Design review of a minibinder against an Xre/MbcA/ParS-like antitoxin

The target is an antitoxin Xre/MbcA/ParS-like toxin-binding domain-containing protein from Gammaproteobacteria, or possibly one domain of it.

Target sequence: MRPDFLNVVTLGKLNTHSNPMAEIAAAQIGITTAGLRAFSTLMHWEMGVIAKALGTTERTLLRNKEKPLNKQISENALEVARLSSFGAAYFGDIDNWNTWLDTPNVQFDNQPPRSMMNSIRGRELIRRVINGLQYGFTA

The site combines helical surfaces bearing aromatic side chains with neighbouring loops. All structures and binding outcomes here are computed rather than measured.

Starting binder, 84 residues: SKALIAKLREQLKENRKYMKEAMDKLLRENGEEVVPDDLSDAELDAHLAEAYEKYGGKGKEGKKIRIQMKLLKHLQAELRAAQQ

Co-folded model of the target and the binder:
């Protein structure tokens, strides 16, 4: 079964089949701390790890649990969740995805791929590298 | 191109270095002496396979070795293609 972490982080409001306009609307409303915590718990990520992936701090994420997260953090959360659905599907499970993320990799200048998750270009590189592994056959 | 071949060979060398670091941690965790740094690629690959067979079915270091072995095979395939 293919994991749908977009569904988890939005507490059911989105899924892998949702259109881009629905995702834009969800980011404008804001991801909740509850949705983010459900996602981070499922991924076995501490709040500090998820904060770094989102380009923010744990203190910022926990400051006001009653308000939705801001648009930028929410957009990053949606992208990280979508990327994680893709990665967990390719690597077979969440633990394998996490291990790959934390393993220094020559295709990422000997850095762990996780260190690239906090930027658009970093997430694009992760997706491109995984696609190369998936379709990497003798040419 | 010769530049691509050189880059792939350097990436293979660096990937093996990382695999050795993970293997050394795995060996230390199991009370064994680490392997010398001055081995040929073939000798190192044999030690990696042995350590993985013996201890690699459990834990984080074994998973790292497995992931890097997949990357090693990918880079070797790219190098072979580039040499044709």
């Amino acid at each position: 079964m293919r994991p749908d972490f977009l569904n988890v982080v939005t507490l059911g409001k989105l899924n892998t089949h949702s259109n881009p306009m629905a995702e834009i609307a969800a980011a404008q409303i804001g991801i909740t701390t509850a949705g983010l915590r459900a996602f981070s718990t499922l991924m076995h990520w501490e709040m500090g790890v998820i904060a770094k992936a989102l380009g923010t701090t744990e203190r910022t994420l926990l400051r006001n649990k009653e308000k939705p997260l801001n648009k930028q953090i929410s957009e990053n959360a949606l992208e990280v969740a979508r990327l994680s659905s893709f990665g967990a599907a390719y690597f077979g499970d969440i633990d394998n995805w996490n291990t790959w993320l934390d393993t220094p990799n020559v295709q990422f200048d000997n850095q762990p791929p996780r260190s690239m998750m906090n930027s658009i270009r970093g997430r694009e590189l992760i997706r491109r590298v995984i696609n190369g592994l998936q379709y990497g056959f003798t040419a | 191109s010769k530049a691509l071949i050189a880059k792939l060979r350097e990436q293979l060398k660096e990937n093996r270095k990382y695999m050795k670091e993970a293997m050394d941690k795995l060996l230390r965790e199991n009370g064994e002496e680490v392997v010398p740094d001055d081995l040929s690629d073939a000798e190192l690959d044999a030690h990696l396979a042995e350590a993985y067979e013996k201890y690699g079915g459990k834990g984080k270091e074994g998973k790292k070795i497995r992931i890097q072995m997949k990357l090693l095979k990918h880079l070797q395939a790219e190098l072979r293609a580039a040499q044709q």

Every residue cited with a number of 90 or above is the target's, and the rest are the binder's. On binder helix 1, Gln11 rests on Val106, Glu14 hydrogen-bonds to Asn110, and Tyr18 meets Pro104. On helix 3, Ile67 lies against Thr99 and Trp100, Gln68 hydrogen-bonds to the Pro104 backbone, Leu71 meets Gln107, and His74 meets Leu133. Each candidate is built on and compared with the reference, the best design up to that point.

The first candidate, K64I/R66F, presumably binds far better than the start. On helix 3, Ile64 only grazes Thr99 and Thr103, as the lysine does, while Phe66 settles on Asn96 where arginine has no stable partner. Ile67 gains Phe91 and Lys70 gains Tyr90 and Phe91, although Gln68 loses its hydrogen bond. Trading two charges for nonpolar groups may seat the helix closer to the aromatic patch. Both replacements carry forward.

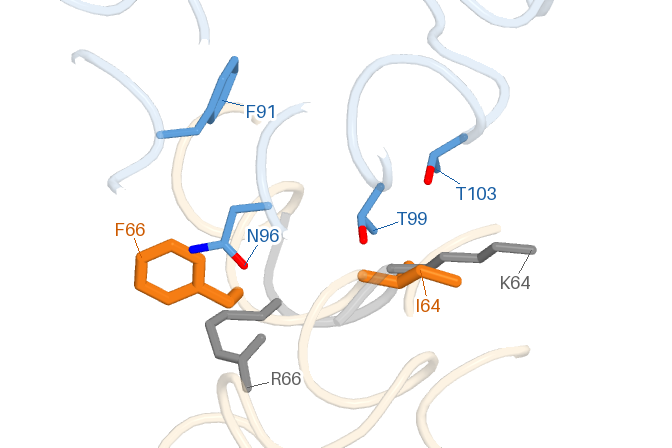
K64I/R66F near target Phe91, Asn96, Thr99 and Thr103, with old side chains gray, new ones orange and target residues blue. These views use one predicted model apiece and draw its polar contacts as dashes; the description keeps to bonds found in a majority of the models.

The L75D/E78D candidate is predicted to perform far worse than the reference. Late in helix 3, Leu75 brushes Val106, and Glu78 brushes Gly136, Phe137 and Thr138. The variant has no reliable placement, but short, charged aspartates plausibly suit these mostly nonpolar neighbours poorly.

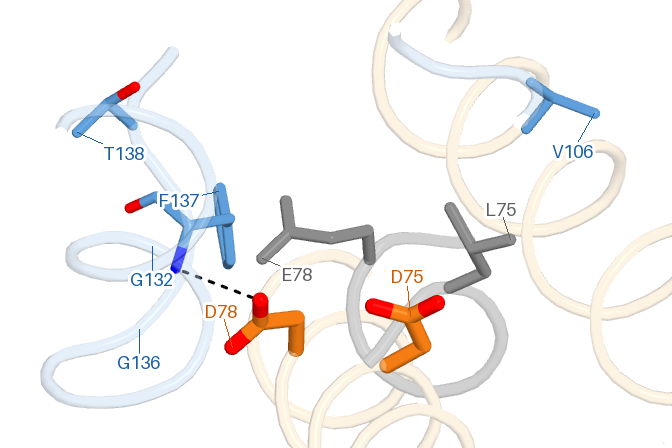
L75D/E78D with target Val106, Gly136, Phe137 and Thr138.

Relative to the reference, I67V strengthens the modelled association. Valine keeps Phe91 and Trp100 and exchanges Thr99 for Asn96. Being one carbon smaller, it may fit more snugly against the aromatic pair. This candidate becomes the reference.

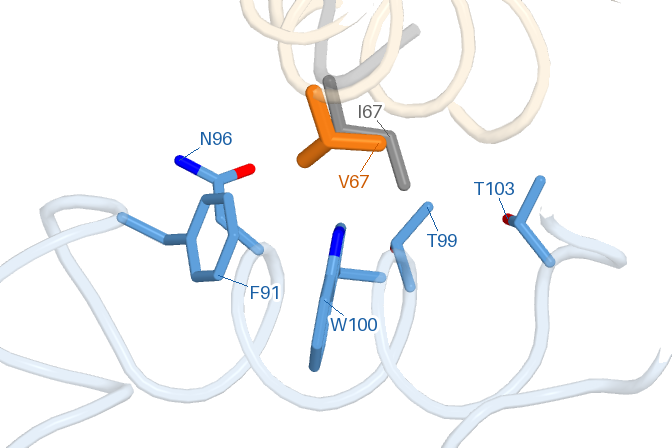
I67V among target Phe91, Asn96, Thr99 and Trp100.

With Q11R/K70D, the computed interaction loses much of its strength. In the reference, Gln11 touches Val106 and Lys70 lies along Tyr90 and Phe91, whereas the variant cannot be placed with confidence. Aspartate lacks lysine's long, positively charged chain, which suits aromatic rings, though either replacement could be responsible.

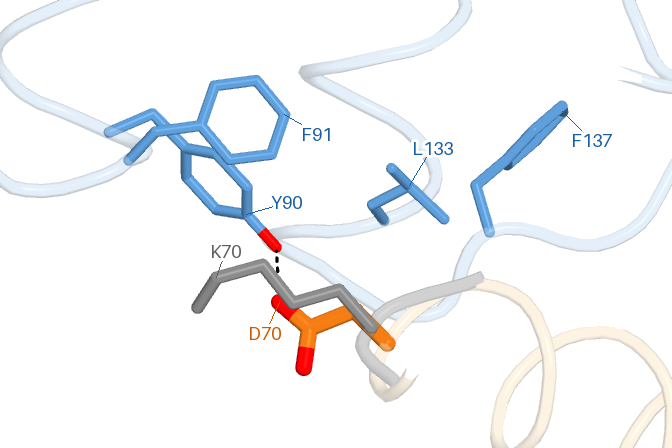
K70D beside target Tyr90 and Phe91.

Introducing K70V/K73A sharply lowers predicted affinity and leaves the binding mode uncertain. Lys73 has no persistent target contact in the reference, so suspicion falls on valine being too short to cover Tyr90 and Phe91.

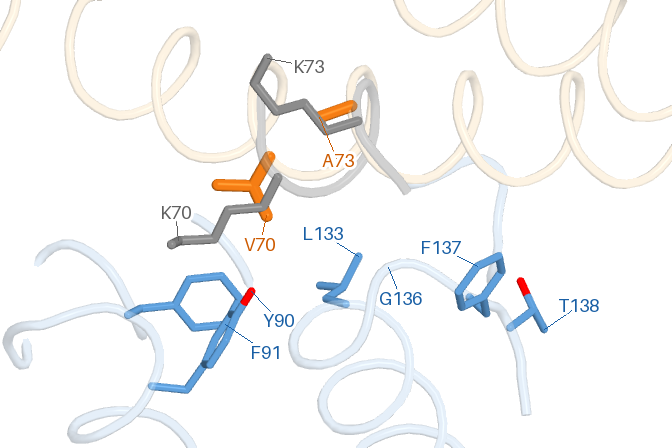
K70V/K73A with target Tyr90, Phe91, Leu133 and Phe137.

The Y18M/H74Q candidate looks like a step backward in the predictions. Met18 keeps the tyrosine's contact with Thr103 and adds Pro104. Gln74 retains Leu133 but gives up the histidine's packing and backbone hydrogen bond at Gly132, the likelier source of the loss.

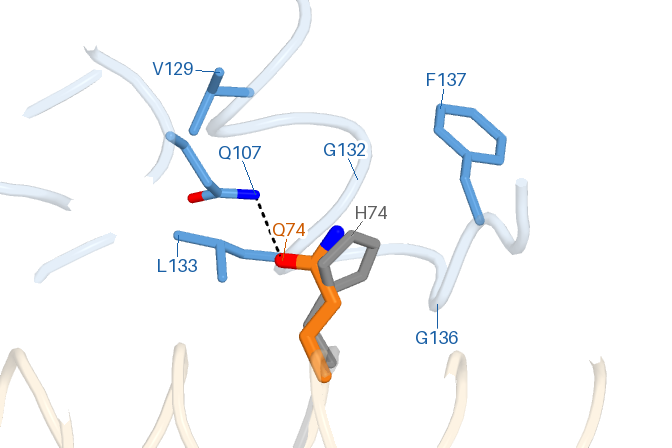
H74Q near target Gly132, Leu133 and Phe137.

F66Y/V67I presumably makes the binder inferior to the reference. Tyr66 only skims Phe91 and Asn96, where phenylalanine sits against Asn96. Ile67 keeps the aromatic pair but trades Asn96 for Thr99 and Thr103, and Lys63 gains a hydrogen bond to Asn96. The result agrees with the earlier preference for valine, though the tyrosine's share is unknown.

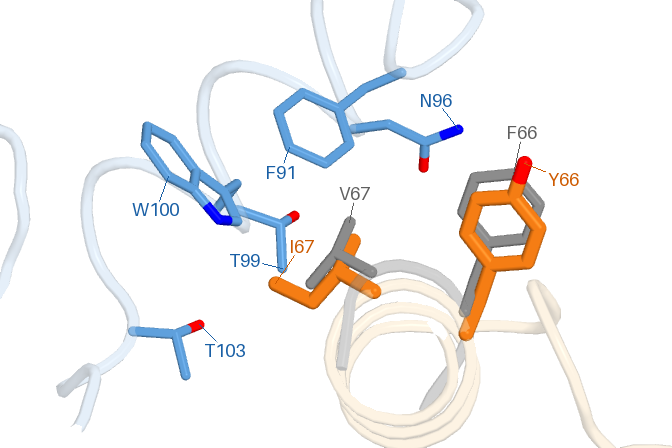
F66Y/V67I among target Phe91, Asn96, Thr99, Trp100 and Thr103.

The E14R/K63I candidate is expected to perform far worse than the reference. Glu14 on helix 1 only brushes Val106, while Lys63 on helix 3 lies against Asp95 and Thr99. Removing a positive charge beside Asp95 may be costly, but there is no dependable model of the complex to check.

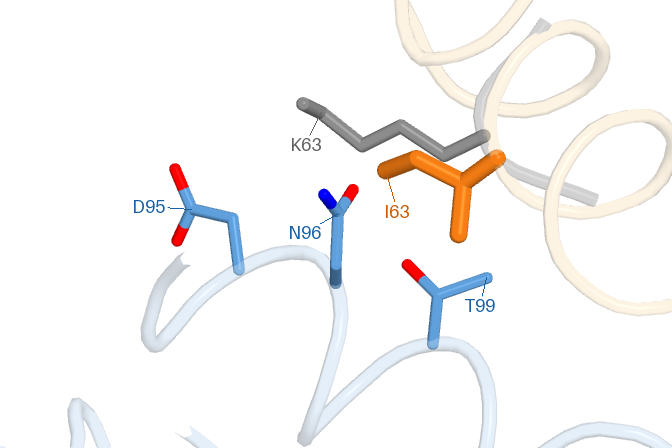
K63I laid onto the reference pose, beside target Asp95, Asn96 and Thr99.

H74Q alone greatly weakens the predicted association. Glutamine again keeps Leu133 and loses Gly132, while Tyr18 leaves Thr103 and Lys63 bonds to Asn96. This suggests that the histidine ring and its backbone hydrogen bond anchor this end of the helix. The milder loss alongside Y18M may reflect methionine's loop contacts.

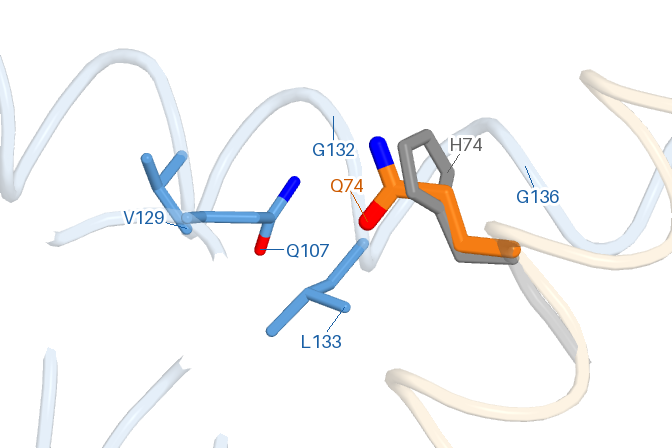
H74Q with target Gln107, Gly132 and Leu133.

The modelled interaction of K63V/V67L is much weaker than that of the reference, and no clear pose emerges. Valine removes the charge near Asp95, and leucine may crowd the space that Val67 fills by Phe91, Asn96 and Trp100. The two effects cannot be separated.

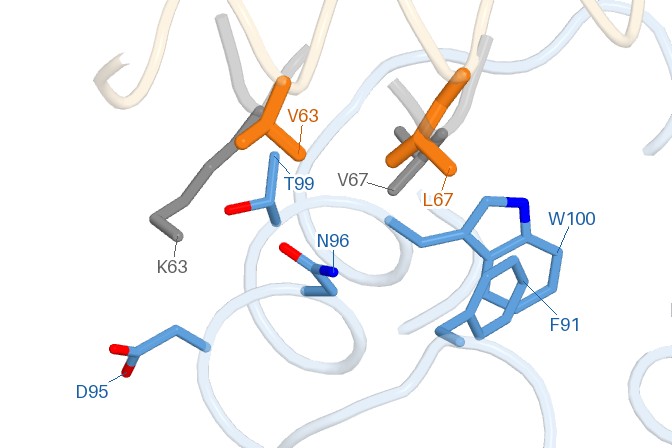
K63V/V67L with target Phe91, Asp95, Asn96, Thr99 and Trp100.

Introducing K70Y lowers expected affinity by a wide margin, with no trustworthy placement. As a single replacement, it shows that even an aromatic ring does not substitute for Lys70 against Tyr90 and Phe91. A flexible chain, a positive charge or both probably matter.

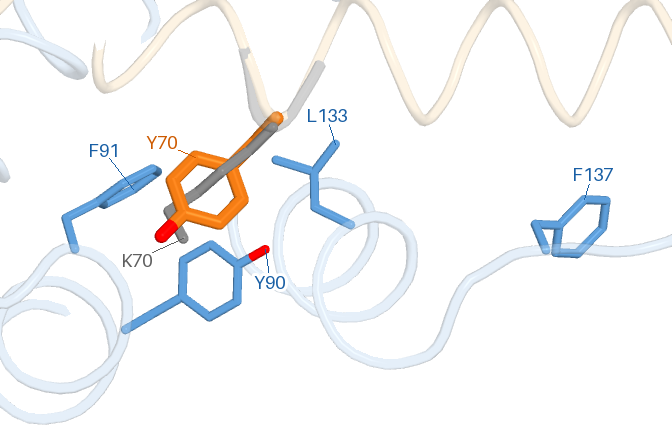
K70Y beside target Tyr90, Phe91, Leu133 and Phe137.

As modelled, K70A/H74Y looks like a large setback. Ala70 touches Leu133 instead of Tyr90 and Phe91. Tyr74 stays on Gly132 but loses the hydrogen bond and Leu133. A new bond from Lys63 to Asn96 apparently cannot compensate.

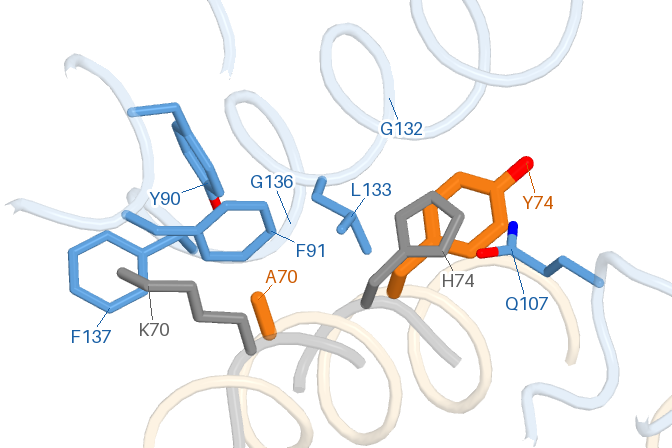
K70A/H74Y with target Tyr90, Phe91, Gly132 and Leu133.

V67I/L75F presumably leaves binding far inferior to the reference, and its geometry is unresolved. It adds bulk both at Phe91 and Trp100 and where Leu75 grazes Val106. Earlier designs accommodate Ile67, so phenylalanine may contribute to the size of the drop.

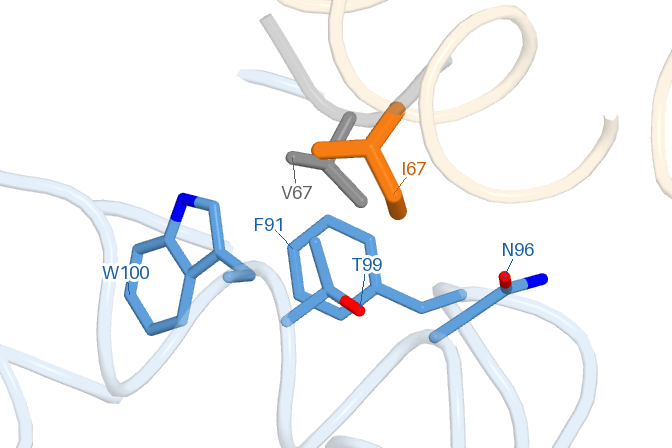
V67I among target Phe91, Asn96, Thr99 and Trp100.

The F66Y/L71T candidate is predicted to outperform the reference. Tyr66 keeps the contact with Asn96. Thr71 trades leucine's packing on Gln107 for light touches on Trp100, Asn105, Val106, Gln107 and Leu133. Helix 1 engages Val106 more fully: Gln11 bonds to its backbone, Asn15 meets it, and Tyr18 moves there from Thr103. The smaller, polar threonine may let this loop sit closer, though neither replacement is tested alone. Both carry forward.

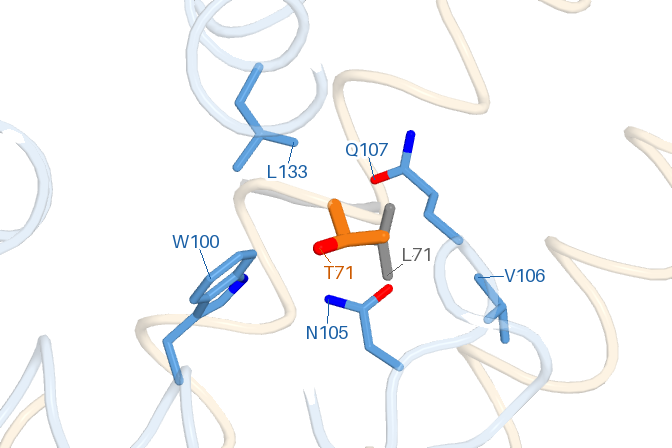
L71T with target Trp100, Asn105, Val106, Gln107 and Leu133.

Against this new reference, R9K/Q68N greatly weakens the computed association. Position 9 on helix 1 makes no lasting target contact with either side chain. Gln68 lies on Thr103 and bonds to the Pro104 backbone in the reference, whereas Asn68 only grazes Thr103, and Tyr18 loses Val106. Asparagine is probably one carbon too short.

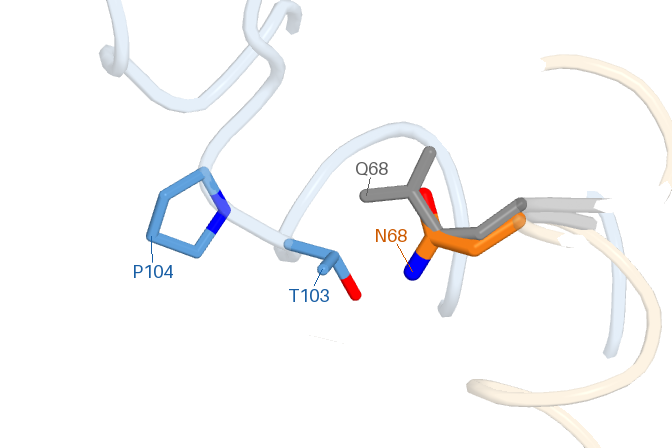
Q68N beside target Thr103 and Pro104.

With K63M/L75H, the predicted interaction falls far below the reference and lacks a convincing pose. Methionine offers Asp95 and Thr99 a lysine-like length without the charge, and histidine puts a polar ring where leucine brushes Val106. Either could explain the loss.

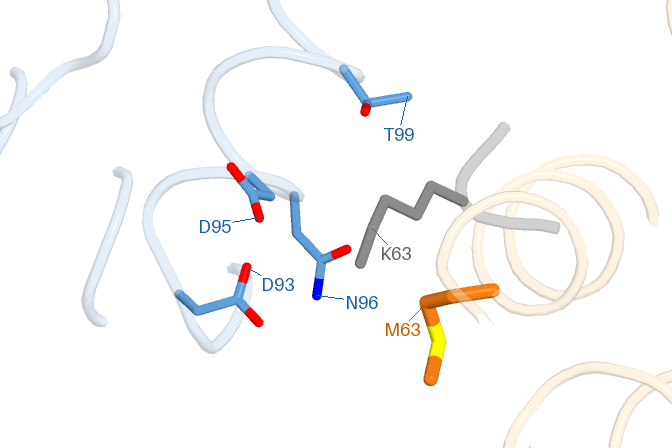
K63M laid onto the reference pose, near target Asp93, Asp95, Asn96 and Thr99.

The best design overall is K64I/R66Y/I67V/L71T relative to the start. It is predicted to bind far better than the start, with a confidently modelled interface.

Final sequence: SKALIAKLREQLKENRKYMKEAMDKLLRENGEEVVPDDLSDAELDAHLAEAYEKYGGKGKEGKIIYVQMKTLKHLQAELRAAQQ

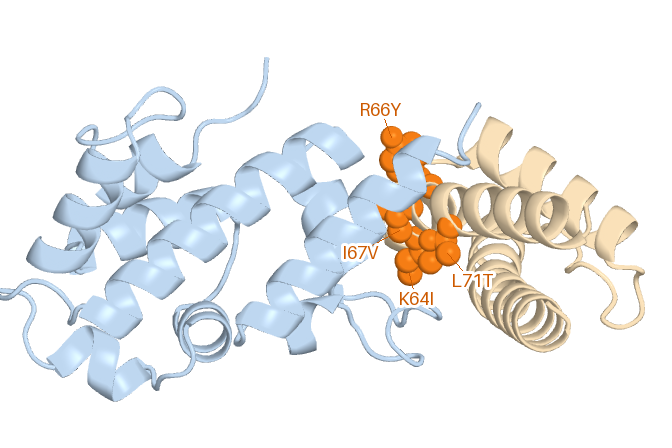
The final complex, with the target pale blue, the binder pale orange and side chains that differ from the start as orange spheres.

The predictions favor an interface carried by binder helix 3. The clearest preferences, each supported by a single replacement, are a compact valine at 67 against Phe91 and Trp100, lysine at 70 across Tyr90 and Phe91, and histidine at 74 bonding to the Gly132 backbone. Paired replacements suggest lysine at 63 beside Asp95, isoleucine at 64 on Thr99, an aromatic ring at 66 on Asn96, glutamine at 68 reaching the Pro104 backbone, and a small threonine at 71. On helix 1, Gln11, Asn15 and Tyr18 hold the loop around Val106.

The predictions disfavor extra bulk at 67, a shorter side chain at 68, and every tested substitute for Lys70 or His74. Lys63 and Leu75 are also best retained, since all candidates altering either fare far worse, although always with a second replacement present.